Side-chain changes in a minibinder against a bacterial thioesterase superfamily protein

The target, a bacterial thioesterase superfamily protein: MPYEFKHTRRVEFAETDMAGIMHFSNFFRMMEAAEHAFFRSLGFTIHEVEEDATIGWPRVSASCDYRAPLRFEEEVEIHLIVAEVRSRSIRYQFIFRKVGDGTEVARGNVAAVCTTVDKTTGKLVPVLIPDRIRAKISAAPPELLRTPAAA

The starting binder, 67 residues long: FTAAERIAIHDDLEDQLIELLFNGGDAEDLKALADEVGREKGVTVLHDSWINEVGDDWFVVHIQYPQ

Predicted starting complex, target first:
Amino acid sequence: MPYEFKHTRRVEFAETDMAGIMHFSNFFRMMEAAEHAFFRSLGFTIHEVEEDATIGWPRVSASCDYRAPLRFEEEVEIHLIVAEVRSRSIRYQFIFRKVGDGTEVARGNVAAVCTTVDKTTGKLVPVLIPDRIRAKISAAPPELLRTPAAA
Amino acid sequence: FTAAERIAIHDDLEDQLIELLFNGGDAEDLKALADEVGREKGVTVLHDSWINEVGDDWFVVHIQYPQ
Repeated sequence: MPYEFKHTRRVEFAETDMAGIMHFSNFFRMMEAAEHAFFRSLGFTIHEVEEDATIGWPRVSASCDYRAPLRFEEEVEIHLIVAEVRSRSIRYQFIFRKVGDGTEVARGNVAAVCTTVDKTTGKLVPVLIPDRIRAKISAAPPELLRTPAAA
Repeated sequence: FTAAERIAIHDDLEDQLIELLFNGGDAEDLKALADEVGREKGVTVLHDSWINEVGDDWFVVHIQYPQ
């Protein structure tokens, strides 16, 4: 059962500010891209439609620790680790490392909650992760999980 | 703030946001919670939200610590 995935990409000009440094919001978009690539490698898309409801995965992140700048033209490895699989949510850790010298540039945590939309109220309602998805994902061994860095 | 204090604040806020989402909280509820925690801890909390290209919501916070 896979519990990790590595996705590599190059920093594009549009993802950087006037100083040539990647905007912090684009780290989250890279995390999302890595998550989608992970699910694609398992043979499905994360955003599949159930019979009478659309399943969604709203994401919450309060933890992204930036350690070094990531600049235009640099290649970065996004290392996705499945930290926890709960009945209605998945928690991921991400480690960003420059290709070449392995410099760690950032770490992030993301919680994705499996939801549907209540058509009457428009509010998101947590639902059980479908068995077809749950059966293909496992949490990493605890010794592989990283605590947020101190500095 | 020390590094350990920053980690504790991030973890606590994330856990509270996830719990609120599980209890049916919407984006306004998440923003209000983030702001409340920022006031309690004496830090500035910036938040952003968007809907990605496949229709999934994102809610993120960035904590700024006083110099």

The site centres on an exposed target strand running through Arg59, Val60, Ser61 and Ala62. The binder's second strand pairs with it through backbone hydrogen bonds. On one side, the binder's first helix lies across the target's sheet, where nonpolar Ala111 and Val113 sit near several arginines. On the other, binder Trp50 and Trp58 meet target Phe28.

All structures and effects on binding described here are computed predictions, not measurements. Each variant is made from, and compared with, the best design so far, called the working design.

The predicted consequence of Phe22→Glu is a gain in binding. In the first helix, Phe22 rests against target Arg88, Val113 and Pro126. Glutamate keeps the Val113 contact while adding a salt bridge to target Arg86 and a hydrogen bond to target Ser89. An acid probably suits this polar, positively charged patch better than an aromatic ring does. Glu22 is carried forward.

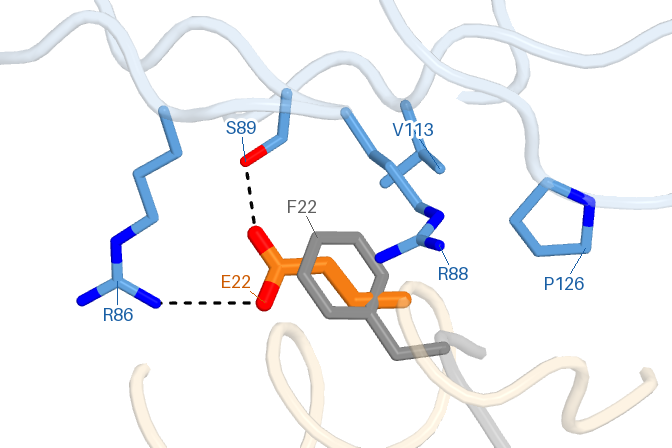
Phe22→Glu, with the old side chain in gray, the new one in orange, and target Arg86, Arg88, Ser89, Val113 and Pro126 in blue. Only one of the repeated predictions is pictured each time, with dashes for its possible hydrogen bonds; some don't hold up in repeat predictions, and the text doesn't count them.

Carrying Ile63→Arg, the binder is predicted to be severely impaired. Ile63, in the second strand, has no steady contact with the target, and the arginine variant cannot be placed with confidence. Contacts do not explain the loss, though a long, charged side chain might disturb the binder's own fold. Ile63 stays.

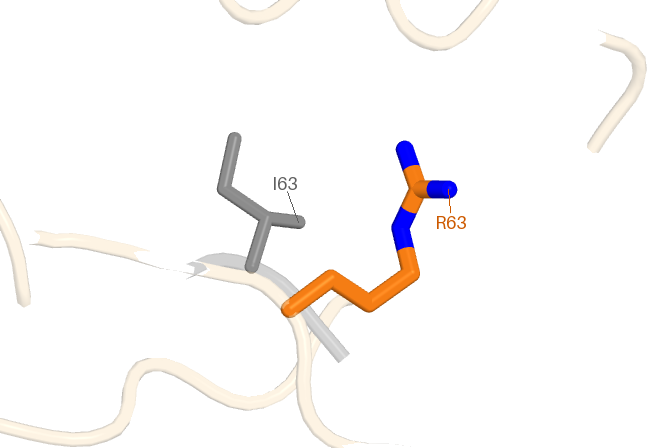
Ile63→Arg laid onto the earlier design's pose, with no target residue near enough to draw.

All told, the Glu22→Asp variant is expected to bind far more weakly. Glu22 reaches target Arg86, Ser89 and Val113, whereas aspartate yields no reliable model of the complex. The charge is the same and the side chain is one carbon shorter, which suggests that reach matters here. Glu22 remains.

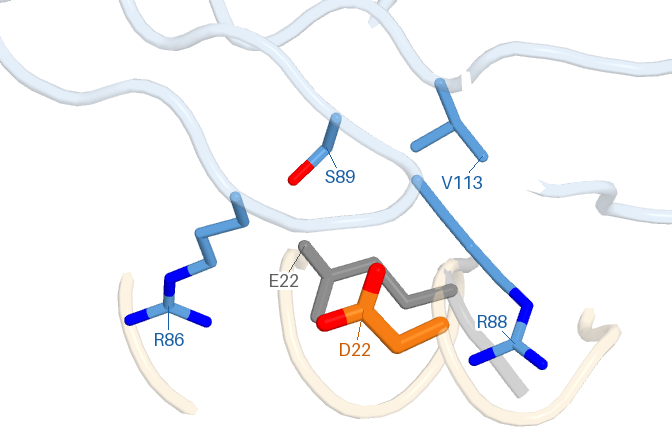
Glu22→Asp laid onto the earlier design's pose, beside target Arg86, Arg88, Ser89 and Val113.

Taken as a pair, Asp56→Ile + Val60→Asn are predicted to loosen binding. In the second strand, Asp56 forms a hydrogen bond to the backbone of target Trp57 and a salt bridge with target Arg59; isoleucine only grazes target Pro58 and Leu124. Binder Asn60 still meets target Phe28, but offers the ring a polar group. Elsewhere, binder Glu22, Trp50 and Asn52 lose interactions with target Arg86, Phe28 and Glu32, respectively. Neither change can be blamed alone, and both are dropped.

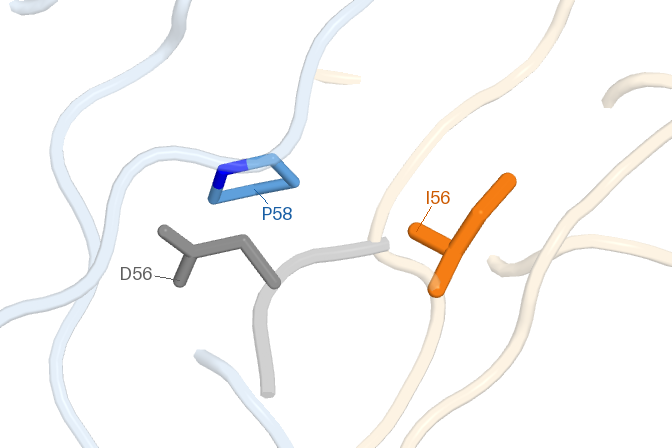
Asp56→Ile near target Pro58, with the old binder laid onto the new pose.

Against the target, Asp56→Asn is predicted to perform worse than the working design. The amide keeps the contacts with target Trp57 but loses the salt bridge to target Arg59, and binder Glu14 parts from target Ala62. The missing charge is a tempting explanation, but one substitution cannot show that a position needs it. Asp56 is retained.

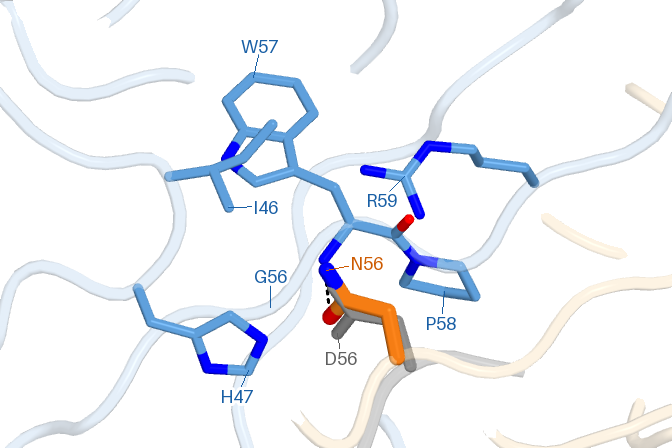
Asp56→Asn among target His47, Gly56, Trp57, Pro58 and Arg59.

The Ile18→Val form of the binder is modelled to grip the target more tightly. Either side chain, projecting from the first helix, lies against target Arg91 and Ala111. Farther away, binder Asp56 gains a hydrogen bond to target His47, while binder Glu14 loses touch with target Ala62. The local contacts offer no clear reason, though the smaller residue may let the binder settle differently. Val18 joins the working design.

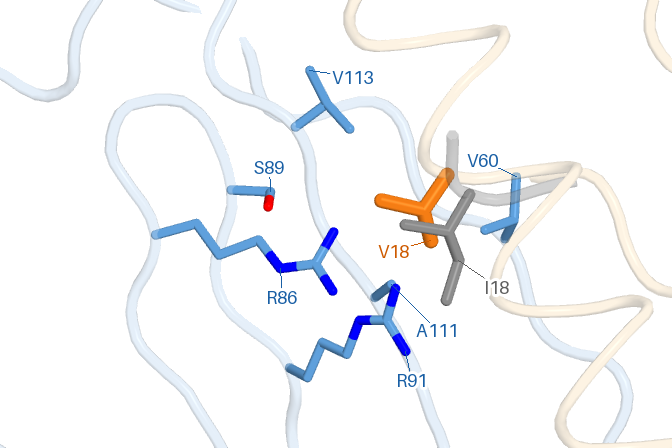
Ile18→Val with target Val60, Arg91, Ala111 and Val113.

For Leu21→Tyr, the computed result is a large gain in binding. Leu21, in the first helix, touches only target Val113, whereas tyrosine spans target Pro58, Val60 and Val113. Its broad ring probably covers this nonpolar patch more fully. Other helix contacts shift too: binder Ile7 meets target Pro148, binder His10 trades target Ala62 for Ser63 and Asn109, and binder Val18 and Glu22 give up some packing. Tyr21 is carried forward.

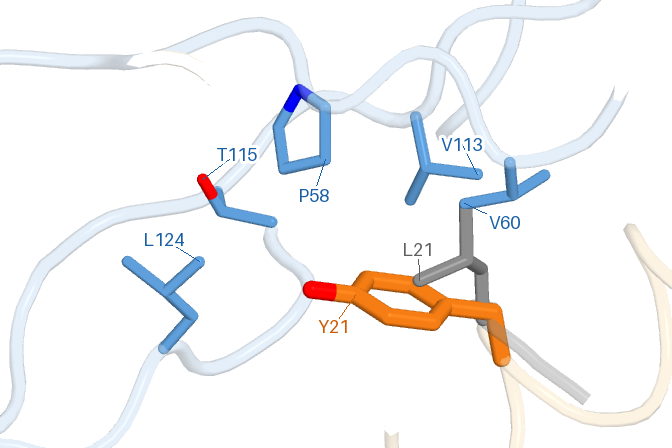
Leu21→Tyr with target Pro58, Val60, Val113, Thr115 and Leu124.

With Ile7→Thr + Leu30→Lys, the binder's predicted binding is impaired. Ile7, in the first helix, sits against target Thr147 and Pro148, while threonine merely brushes target Arg146. Leu30, in the second helix, leans on target Val60, which lysine scarcely reaches. Both changes give up nonpolar packing, so either could be responsible. Neither is kept.

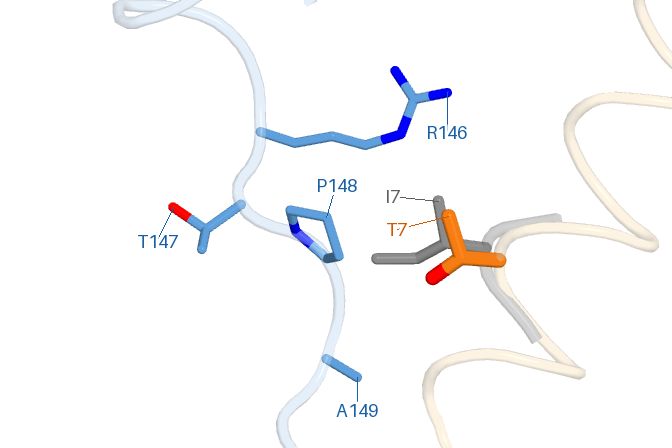
Ile7→Thr beside target Arg146, Thr147, Pro148 and Ala149.

On balance, the Asp56→Ala variant is expected to bind about as well as the working design. Alanine gives up the hydrogen bonds to target His47 and Trp57 and the salt bridge to target Arg59, and binder Val54 also leaves His47. These interactions therefore seem dispensable, and lost charge alone cannot explain why asparagine fares worse. With nothing gained, Asp56 stays.

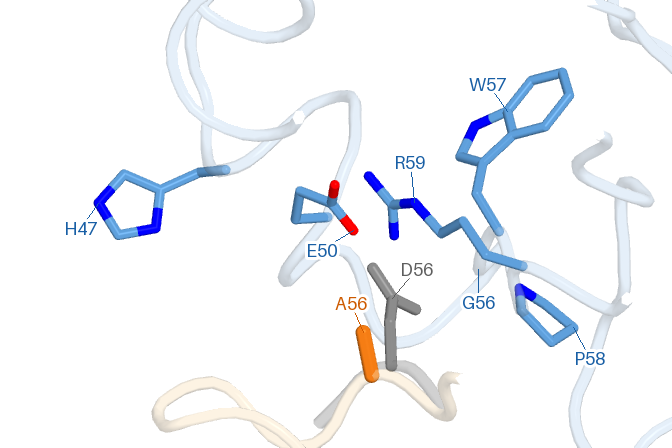
Asp56→Ala with target His47, Glu50, Trp57 and Arg59.

Taken together, Ala3→Met + Asp57→Leu are predicted to tighten binding. Near the start of the first helix, Ala3 hardly reaches target Pro148, while methionine lies against both Pro148 and Ala149. In the second strand, Leu57 preserves the backbone pairing with target Arg59 and adds contact with target Pro58. Added nonpolar packing plausibly helps, although the two contributions cannot be separated. Both changes enter the working design.

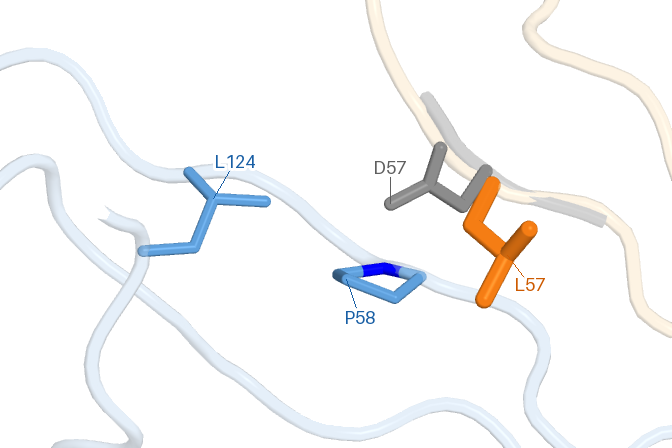
Asp57→Leu beside target Pro58 and Leu124.

In the prediction, Val54→His performs on par with the working design. This binder loop residue touches target His47 in either form, so the ring appears to add nothing that valine lacks. Val54 remains.

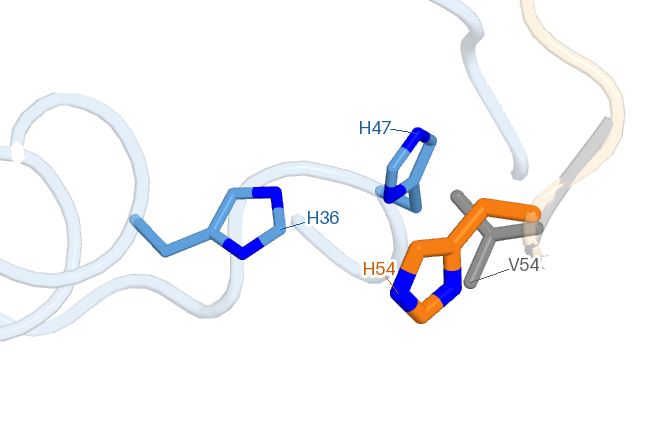
Val54→His near target His36 and His47.

The Leu30→Trp + Phe59→Tyr form is modelled to hold the target far less tightly. Trp30 replaces leucine's packing against target Val60 with a hydrogen bond to that residue's backbone, while Tyr59 keeps phenylalanine's strand contacts. Binder Val18 gains contact with target Arg91, but binder Tyr21 comes away from target Pro58 and Val113. The added bulk of one or both changes may push Tyr21 off its patch. Both are discarded.

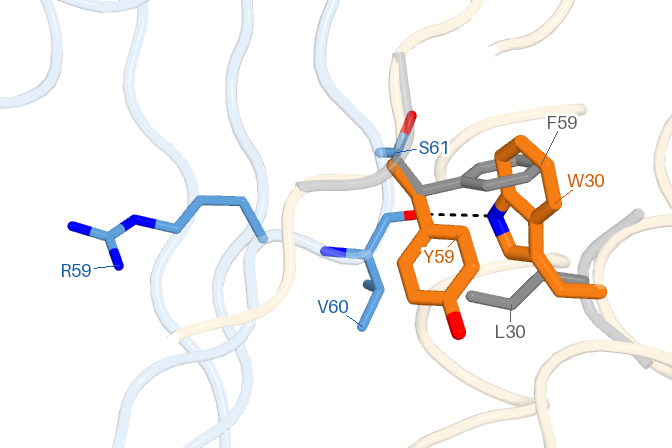
Leu30→Trp + Phe59→Tyr along target Arg59, Val60 and Ser61.

The predicted effect of Tyr21→His + Glu22→Asp is a large loss of binding. Histidine touches the same target residues as tyrosine and adds a hydrogen bond to the backbone of target Pro58. Aspartate forms a salt bridge with target Arg86 but lacks glutamate's contacts with target Arg88, Ser89 and Val113. Binder Ile7 also leaves target Pro148. The result fits the earlier Asp22 variant, although the smaller, more polar ring may contribute. New polar bonds evidently need not mean a better design, and neither change is kept.

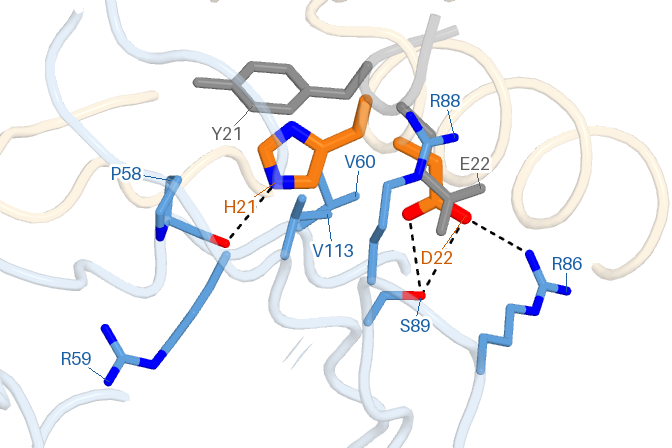
Tyr21→His + Glu22→Asp with target Pro58, Val60, Arg86, Arg88, Ser89 and Val113.

Carrying Ala4→Tyr, the binder is essentially unchanged in predicted binding. Tyrosine turns a glancing contact between this first-helix position and target Pro148 into full packing. Binder Met3 and Ile7 already touch that proline, perhaps leaving little to gain. Ala4 stays.

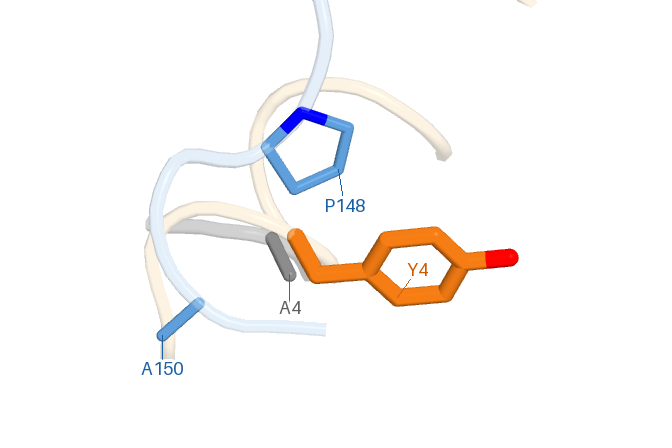
Ala4→Tyr beside target Pro148 and Ala150.

Overall, the Leu57→Phe variant is expected to bind much like the working design. Both residues rest on target Pro58 and pair with the backbone of target Arg59. Shifts elsewhere may cancel: binder Asp15 gains a salt bridge to target Arg86, for example, while binder Asp56 approaches the like-charged target Glu32. Leu57 is retained.

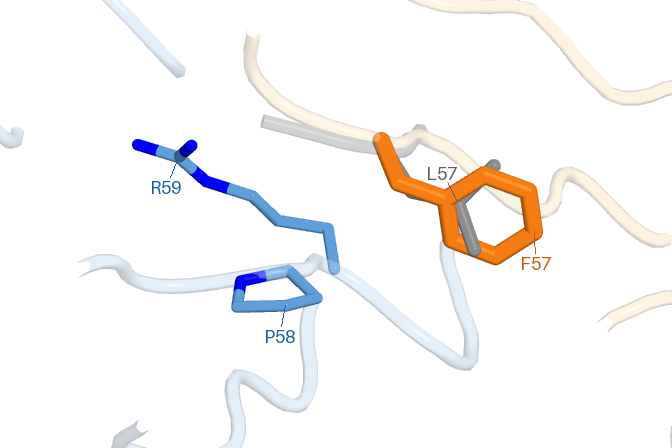
Leu57→Phe with target Pro58 and Arg59.

Taken alone, Phe59→Leu may well bind as tightly as the working design, according to the prediction. Leucine keeps the backbone hydrogen bonds to target Arg59 and Ala62 and the packing against target Val60, which suggests that this strand position does not need a ring. Phe59 stays.

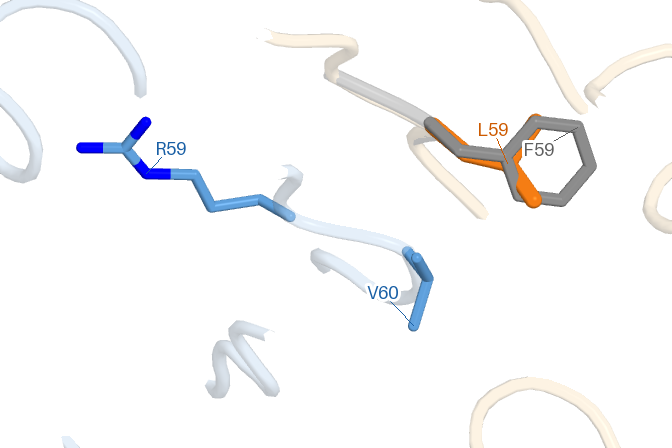
Phe59→Leu with target Arg59 and Val60.

The best design overall carries Ala3→Met + Ile18→Val + Leu21→Tyr + Phe22→Glu + Asp57→Leu. It is predicted to bind far better than the start, and its interface is modelled with confidence.

Its sequence: FTMAERIAIHDDLEDQLVELYENGGDAEDLKALADEVGREKGVTVLHDSWINEVGDLWFVVHIQYPQ

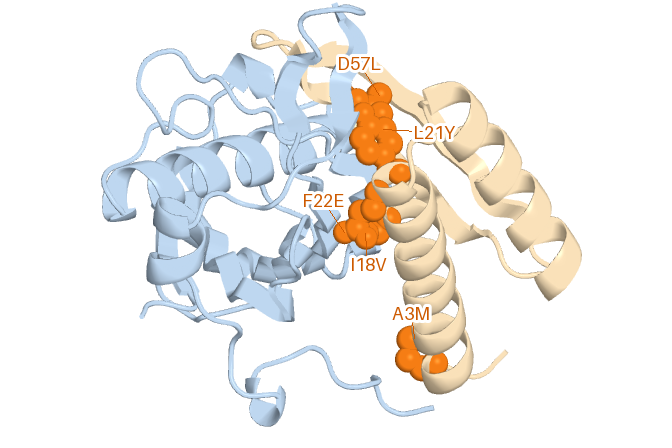
The whole final complex, with the target in pale blue, the binder in pale orange and the side chains that differ from the start as orange spheres.

Against this target, the predictions favor a paired strand flanked by a closely fitted helix. Binder positions 57, 59 and 61 supply the backbone pairing, and leucine or phenylalanine serves about equally at 57 and 59. Binder Trp50, Asn52 and Trp58 cover target Phe28 and Glu32, although no variant tests them.

The clearest preferences lie in the binder's first helix: tyrosine at 21 to cover target Pro58, Val60 and Val113, glutamate at 22 to reach target Ser89 amid the arginines, and valine over isoleucine at 18. Nonpolar residues at binder positions 3, 7, 30 and 57 are also favored, though only on the evidence of paired changes. Positions 4 and 54 tolerate the replacements tried, and 56 accepts aspartate or alanine. The predictions argue against aspartate at 22, asparagine at 56, arginine at 63, polar residues at 7 and 30 together, and added bulk at 30 and 59 together.